# Single substitutions in a helical minibinder against the exodeoxyribonuclease 7 small subunit

The target is the small subunit of exodeoxyribonuclease 7 from Alphaproteobacteria, possibly one domain of it. Structures and effects alike come from computation, not from experiment.

Target sequence: MNKNKIDNNDINNLTFEEALEELEKITNDFETGESTLENAVNLYNRGVLLKKHCEQKLIEAKKKIDEVQLNNKDQENKKK

Starting design, a 77-residue minibinder: PSEEEKQKLLDEVYAEADKKRKARRKRIKEKYKEILENSSSPSEMIDKFLELVSLIPDNPSENYLELMEGKEKVLSQ

Predicted starting complex, target first:
Amino acid sequence: MNKNKIDNNDINNLTFEEALEELEKITNDFETGESTLENAVNLYNRGVLLKKHCEQKLIEAKKKIDEVQLNNKDQENKKK
Amino acid sequence: PSEEEKQKLLDEVYAEADKKRKARRKRIKEKYKEILENSSSPSEMIDKFLELVSLIPDNPSENYLELMEGKEKVLSQ
Repeated sequence: MNKNKIDNNDINNLTFEEALEELEKITNDFETGESTLENAVNLYNRGVLLKKHCEQKLIEAKKKIDEVQLNNKDQENKKK
Repeated sequence: PSEEEKQKLLDEVYAEADKKRKARRKRIKEKYKEILENSSSPSEMIDKFLELVSLIPDNPSENYLELMEGKEKVLSQ
């Protein structure tokens, strides 16, 4: 049960803000110097995946914005 | 150096590392809020968040090694 805590499958369910916050938290915990080597390796792997997830979310959002701008000739509601 | 002096130096190494971590965390949170409040378009906001994410270390080996080197210097005296 506790051995399954380092399961990275839950990252895909995180929002951008949630993933960014956890990435920052992992970075802080790692730098305290209290982690074992094994735990440090696990946190490193999770941090890499979290950073990639953040980037993917942002790229996907930009893609959607570009699609809307490409289709929008009428400048429907620039500011609302 | 005495055992007491070694421990005091070690405490200073940990305190300095903690200070750096807190300063970086504060700066990142302030930048995140600034991006949310001051971006002029959704596209600009996303570009700024991509830049912010790139500044967050996902490779702790350099910071970890630096901390370990400081601890080794203190303990080896």

The design is modelled with two helices against a largely helical target surface. From helix 1, R21 packs on target N28 and E31, R24 forms a salt bridge with E31, I28 lies on E24 and Y32 on L20. Helix 2 supplies most of the contacts. Its greasy side chains, among them F49, L50, V53 and I56, cover target F16, L20, L23 and L58, while D47 pairs with K62. Further along, P60 and Y64 meet F30, and N63 hydrogen-bonds to E31. Each step below makes one substitution in the current lead, which changes only when a variant is predicted to be better.

## 1. Substitution S61->T

In helix 2 of the binder, S61 becomes threonine. The predicted effect is neutral, and the current lead stays as it is. S61 has no steady contact with the target, and T61 only grazes target F30. The added methyl group probably finds too little surface to matter.

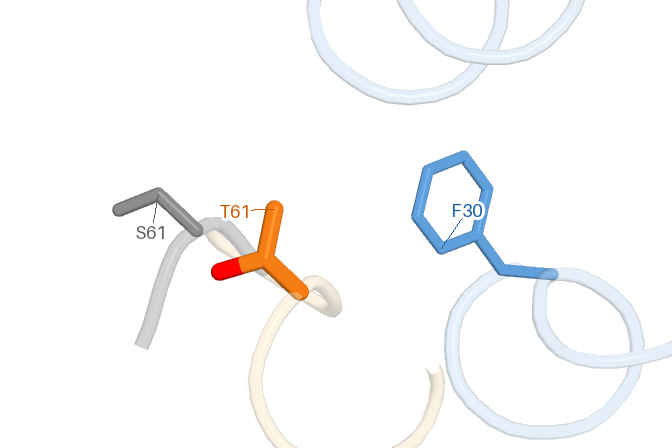
Close-up of S61->T, with the old side chain gray, the new one orange and the target's F30 blue. These views use one predicted model apiece and draw its polar contacts as dashes; the text goes by what most predictions agree on, which may be fewer bonds.

## 2. Substitution I28->S

Serine replaces I28 in helix 1. This too is predicted to be neutral, so I28 is retained. The isoleucine packs on target E24, whereas the serine has no reliably modelled position. An acidic residue is a modest partner for a greasy side chain, which may be why so little is lost.

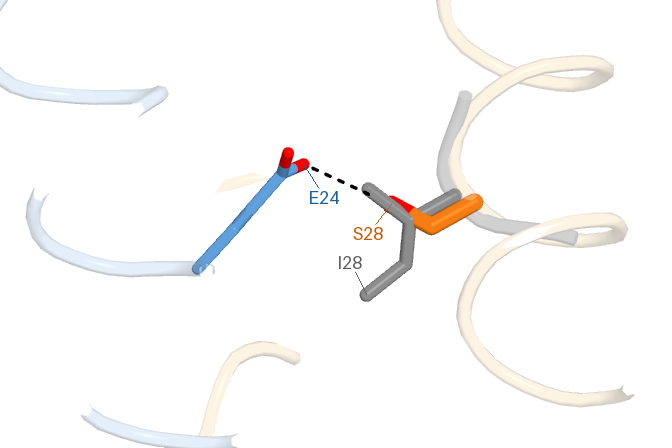
Close-up of I28->S beside the target's E24.

## 3. Substitution D47->W

Near the start of helix 2, D47 gives way to tryptophan. The variant is a poorer predicted binder, and the current lead keeps its aspartate. D47 forms a salt bridge with target K62. Tryptophan is large and uncharged, so it cannot replace that pairing, and its own placement is uncertain. Loss of the charge pair is the likely reason.

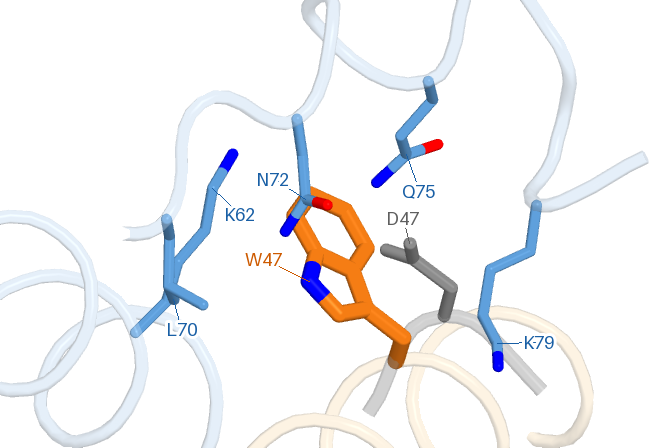
Close-up of D47->W with the target's K62, L70, N72, Q75 and K79.

## 4. Substitution L67->Q

L67, late in helix 2, is exchanged for glutamine. Computed binding is essentially unchanged, and the leucine stays. It makes only slight contact with target E31, T32 and G33, and the glutamine cannot be placed with confidence. A side chain at the margin of the interface probably has little to lose.

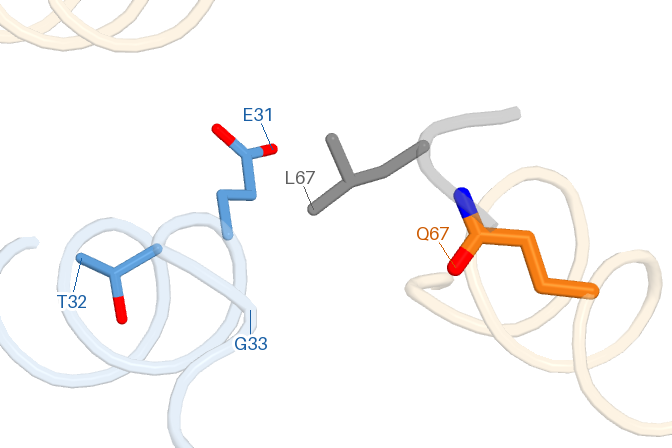
Close-up of L67->Q, with the variant laid onto the earlier design's pose near the target's E31, T32 and G33.

## 5. Substitution R21->H

Histidine takes the place of R21 in helix 1. In silico the variant performs on a par with the current lead, which is kept. R21 packs on target N28 and E31, and the shorter histidine has no dependable pose. The arginine's contacts therefore seem dispensable in this model.

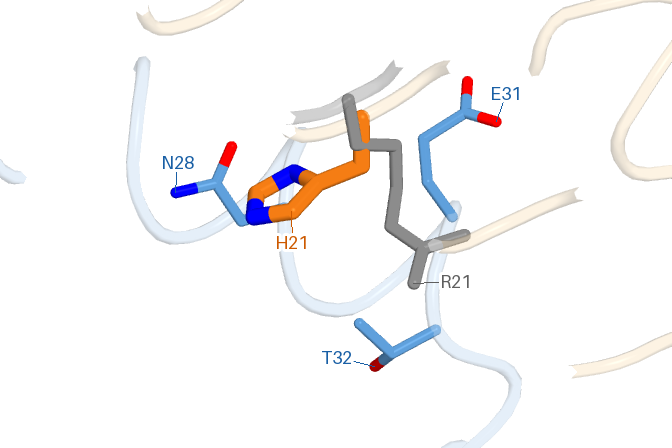
Close-up of R21->H with the target's N28, E31 and T32.

## 6. Substitution R24->M

One turn along helix 1, R24 becomes methionine. The predicted effect is again neutral, and R24 remains. Its salt bridge with target E31 cannot be made by methionine, which has no charge and no settled position here. The model seems to give this particular ion pair little weight.

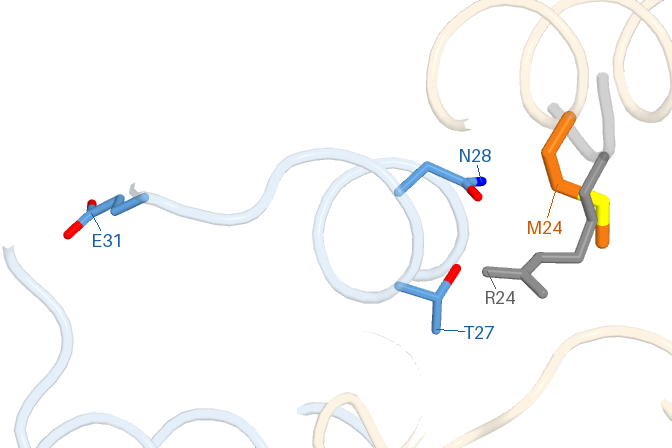
Close-up of R24->M with the target's T27, N28 and E31.

## 7. Substitution R25->E

R25, also in helix 1, is changed to glutamate, reversing its charge. The result is predicted to be neutral, and the arginine is kept. R25 lightly touches target E24 and N28, while E25 touches only N28. Elsewhere, binder Y64 gains packing on A40 and the side chain of K71 a hydrogen bond to the backbone of G33, but I56 loses L20. These shifts may offset one another.

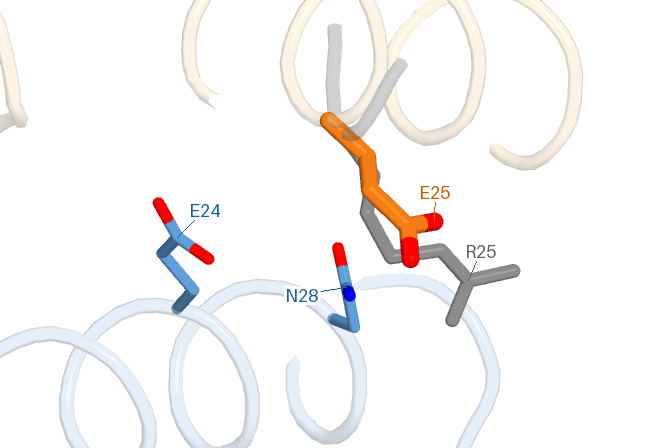
Close-up of R25->E with the target's E24 and N28.

## 8. Substitution V53->T

In the middle of helix 2, V53 is replaced by threonine. Computed binding goes down, and the current lead keeps valine. V53 packs on target F16, K51 and C54. Threonine is close to valine in size but carries a hydroxyl group, and its pose is not reliable. The added polarity probably suits this greasy contact poorly.

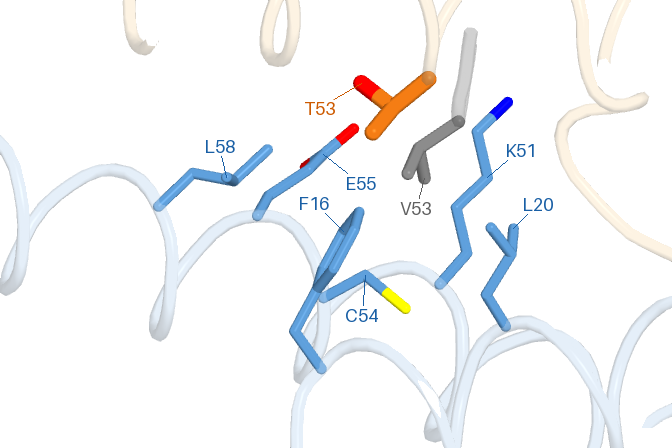
Close-up of V53->T with the target's F16, L20, K51, C54, E55 and L58.

## 9. Substitution N63->D

N63 of helix 2 becomes aspartate. The variant neither outperforms nor underperforms the current lead in silico, so N63 stays. The asparagine hydrogen-bonds to target E31 and packs on it. An aspartate would bring a second negative charge towards that glutamate, which should be unfavorable, yet no penalty is predicted. With D63 poorly placed, the contacts do not explain why.

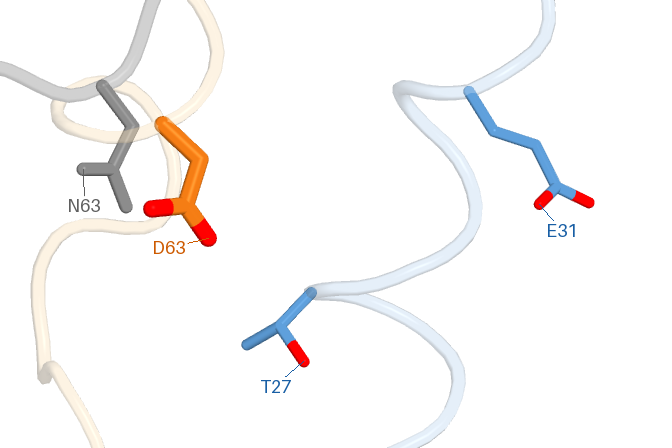
Close-up of N63->D with the target's T27 and E31.

## 10. Substitution D58->V

D58, further along helix 2 than V53, is changed to valine. The variant is a better predicted binder and becomes the current lead, so V58 is carried forward. D58 already packs on target V48 and K51; V58 keeps both and adds G47. Binder Y32 also gains a hydrogen bond to target E17. A greasy side chain probably suits V48 better than a charged one does.

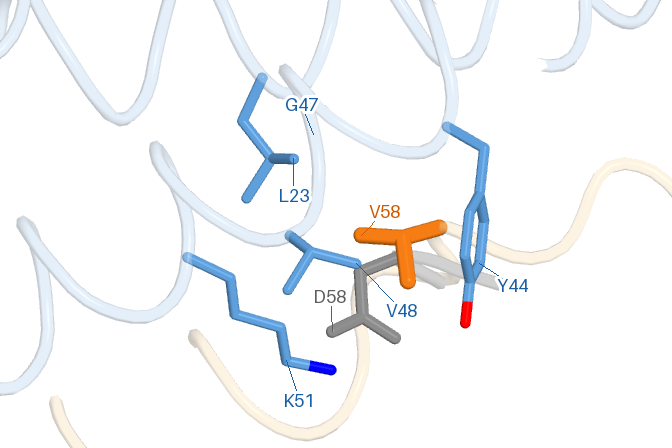
Close-up of D58->V with the target's L23, Y44, G47, V48 and K51.

## 11. Substitution I56->M

With V58 in place, I56 of helix 2 is swapped for methionine. The change is predicted to be deleterious, and I56 is kept. The isoleucine packs on target L20 and L23, and its backbone hydrogen-bonds to K51. Methionine is also hydrophobic, but longer and more flexible, and it has no confident placement. The difference in shape may be what costs the variant.

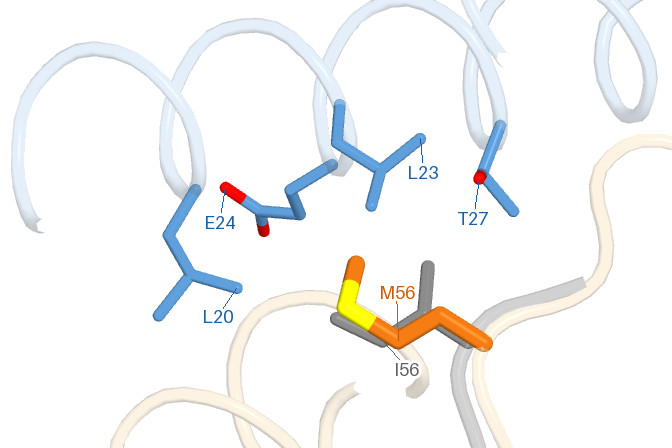
Close-up of I56->M with the target's L20, L23, E24 and T27.

## 12. Substitution N63->H

Position 63 is revisited, this time with histidine. The variant underperforms the current lead in silico, and N63 survives again. Its hydrogen bond to target E31 and its packing there are not reliably reproduced by H63. Losing them cannot be the whole explanation, since aspartate was predicted to be neutral here; the bulk of the histidine ring may contribute.

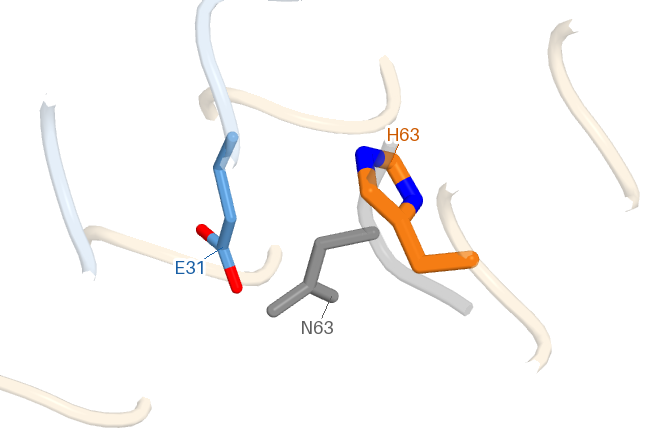
Close-up of N63->H with the target's E31.

## 13. Substitution V53->Y

Tyrosine now replaces V53. The predicted effect is strongly negative, and valine stays in the current lead. V53 sits against target F16, K51 and C54, and no trustworthy pose emerges for the tyrosine. A side chain this much larger probably does not fit the space valine fills, and its hydroxyl group adds polarity, as threonine's did.

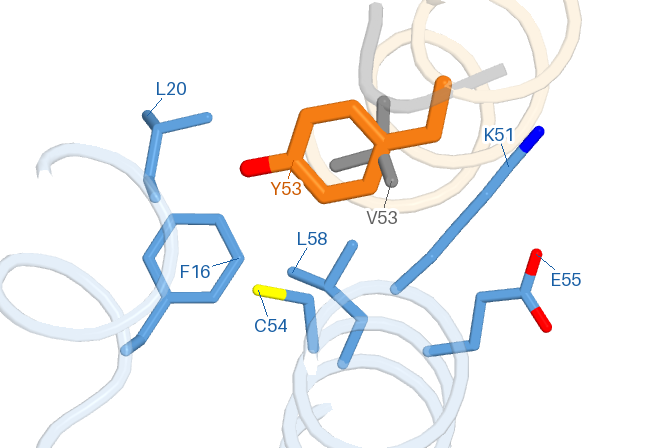
Close-up of V53->Y with the target's F16, L20, K51, C54, E55 and L58.

## 14. Substitution L50->P

L50, in helix 2, is replaced by proline. This makes a poorer predicted binder, and the leucine is retained. L50 packs on target E55 and L58, contacts that are not confidently seen with P50. Proline also tends to disrupt a helix, so the harm may extend beyond the lost side chain.

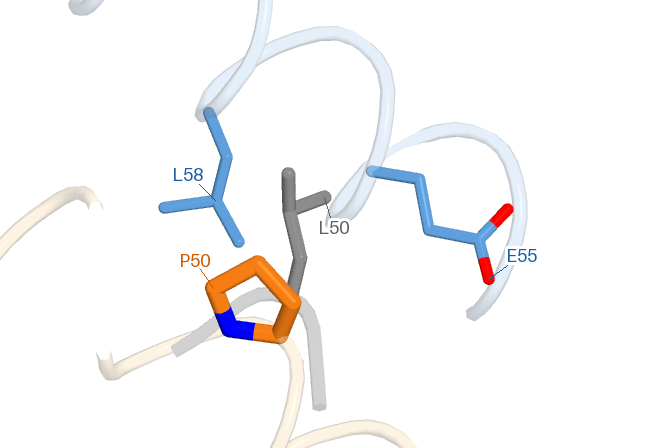
Close-up of L50->P with the target's E55 and L58.

## 15. Substitution R25->M

At position 25 of helix 1, methionine is tried in place of arginine. Computed binding falls, and R25 stays. The arginine only brushes target N28, and M25 has no firm position. Loss of positive charge is not a sufficient reason, because glutamate was predicted to be neutral here, though in the starting design. The contacts leave the result unexplained.

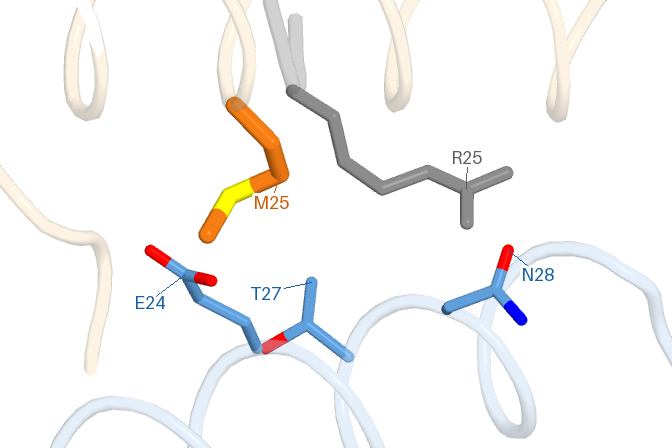
Close-up of R25->M with the target's E24, T27 and N28.

## 16. Substitution D47->I

Isoleucine is placed at position 47 of helix 2. It is predicted to be deleterious, and the current lead keeps D47. As with tryptophan, the salt bridge to target K62 is lost and the new side chain is not reliably placed. Two uncharged replacements of different size both do worse, which supports a role for the negative charge.

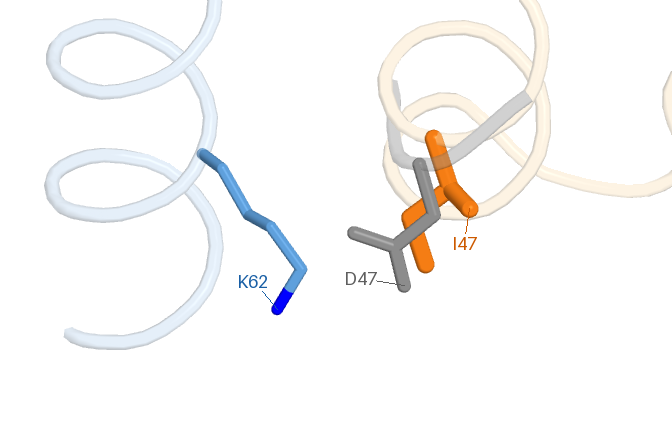
Close-up of D47->I with the target's K62.

## 17. Substitution F49->L

F49 of helix 2 becomes leucine. The variant outperforms its parent in silico, and L49 joins V58 in the current lead. Both side chains pack on target F16 and L58, so the direct contacts do not account for the gain. Elsewhere, R21 gains T32 and Y64 gains E31, while I56 loses L20 and N63 loses its contacts with E31. The smaller leucine may simply fit better.

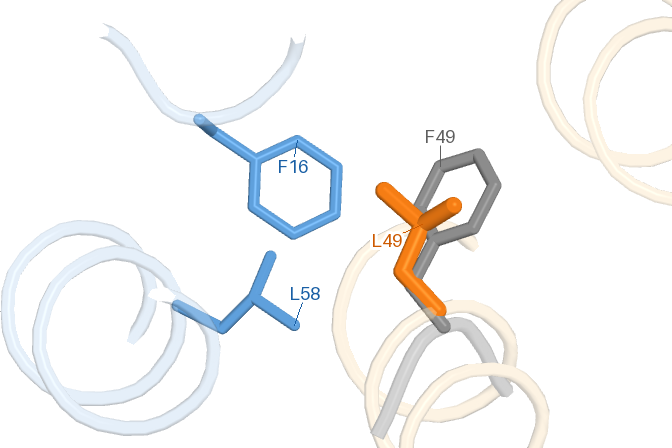
Close-up of F49->L with the target's F16 and L58.

## 18. Substitution P60->A

P60, in helix 2, is exchanged for alanine. Predicted binding improves by a large margin, and A60 is carried forward with V58 and L49. P60 packs on target F30; A60 packs on T27 and E31 instead. In helix 1, R24 gains packing on E31, and R25 packs on N28 and hydrogen-bonds through its side chain to the backbone of E24. Some contacts of Y32, L49 and I56 disappear. Alanine suits a helix better than proline, which may help both helices settle.

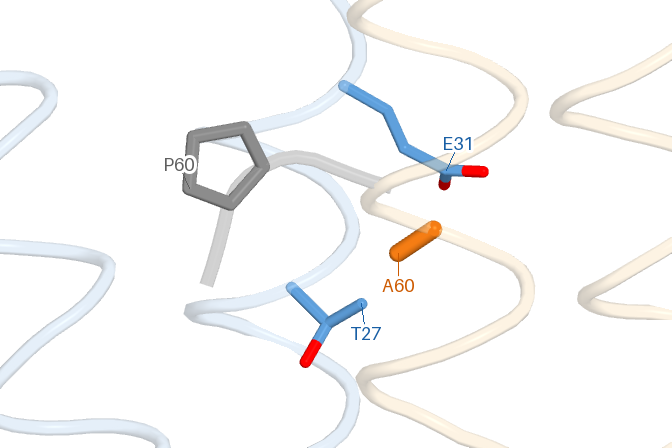
Close-up of P60->A, with the old binder laid onto the new pose near the target's T27 and E31.

## 19. Substitution M68->Q

Near the end of helix 2, M68 is changed to glutamine. The predicted effect is strongly negative, and M68 remains. Both side chains merely skim target G33, so the local contact does not explain the drop. The contacts that R24 and R25 gained in the previous step vanish, while those lost by Y32, L49 and I56 largely return. The binder seems to settle differently, for reasons the contacts do not reveal.

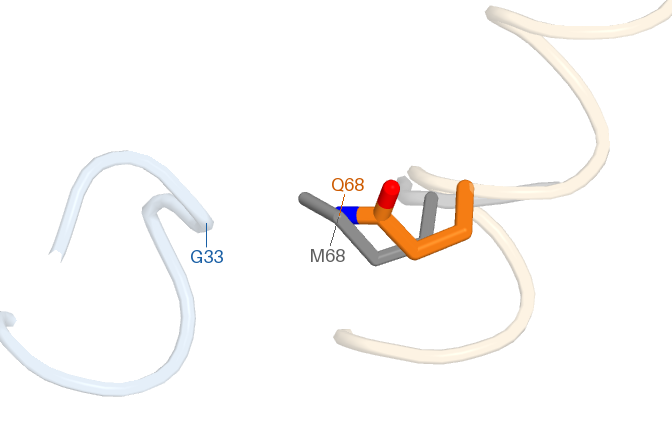
Close-up of M68->Q, with the old binder laid onto the new pose near the target's G33.

## The final design

The best predicted binder is the lead from step 18, which combines D58->V, F49->L and P60->A. It is predicted to be far better than the starting design.

Final design: PSEEEKQKLLDEVYAEADKKRKARRKRIKEKYKEILENSSSPSEMIDKLLELVSLIPVNASENYLELMEGKEKVLSQ

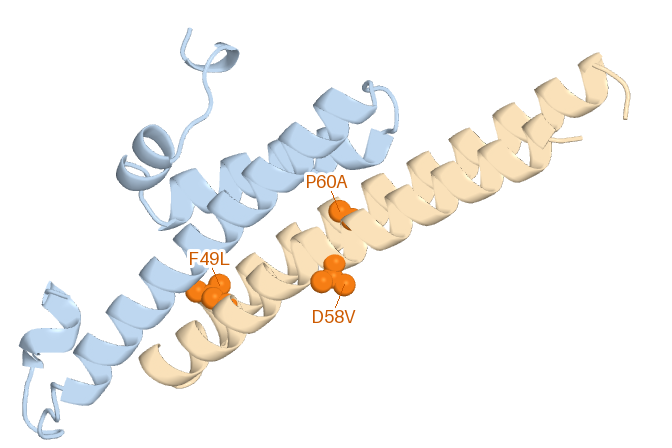
The whole final complex, with the target pale blue, the binder pale orange and the side chains that differ from the start shown as orange spheres.

## What this target wants from a binder

The predictions favor a helix 2 that is greasy at its center and acidic near its start. Position 47 calls for a negative charge facing target K62. Position 53 favors a compact, nonpolar side chain against F16, K51 and C54; both added polarity and added bulk are best avoided. Isoleucine is preferred to methionine at 56, and leucine to proline at 50.

Valine at 58, leucine at 49 and alanine at 60 are each predicted to help, the last by the most, although contacts explain the gain at 49 poorly. Position 63 accepts asparagine or aspartate near E31 but not histidine. M68 is worth keeping despite its slight contact.

Helix 1 looks more forgiving. Positions 21, 24 and 28 each tolerate a substitution in the starting design, but they were not retested in the final one, where R21 and R24 make more contacts. At 25, arginine is the safer choice, since methionine is predicted to be worse. A modelled contact is thus a clue to a residue's importance, not proof of it.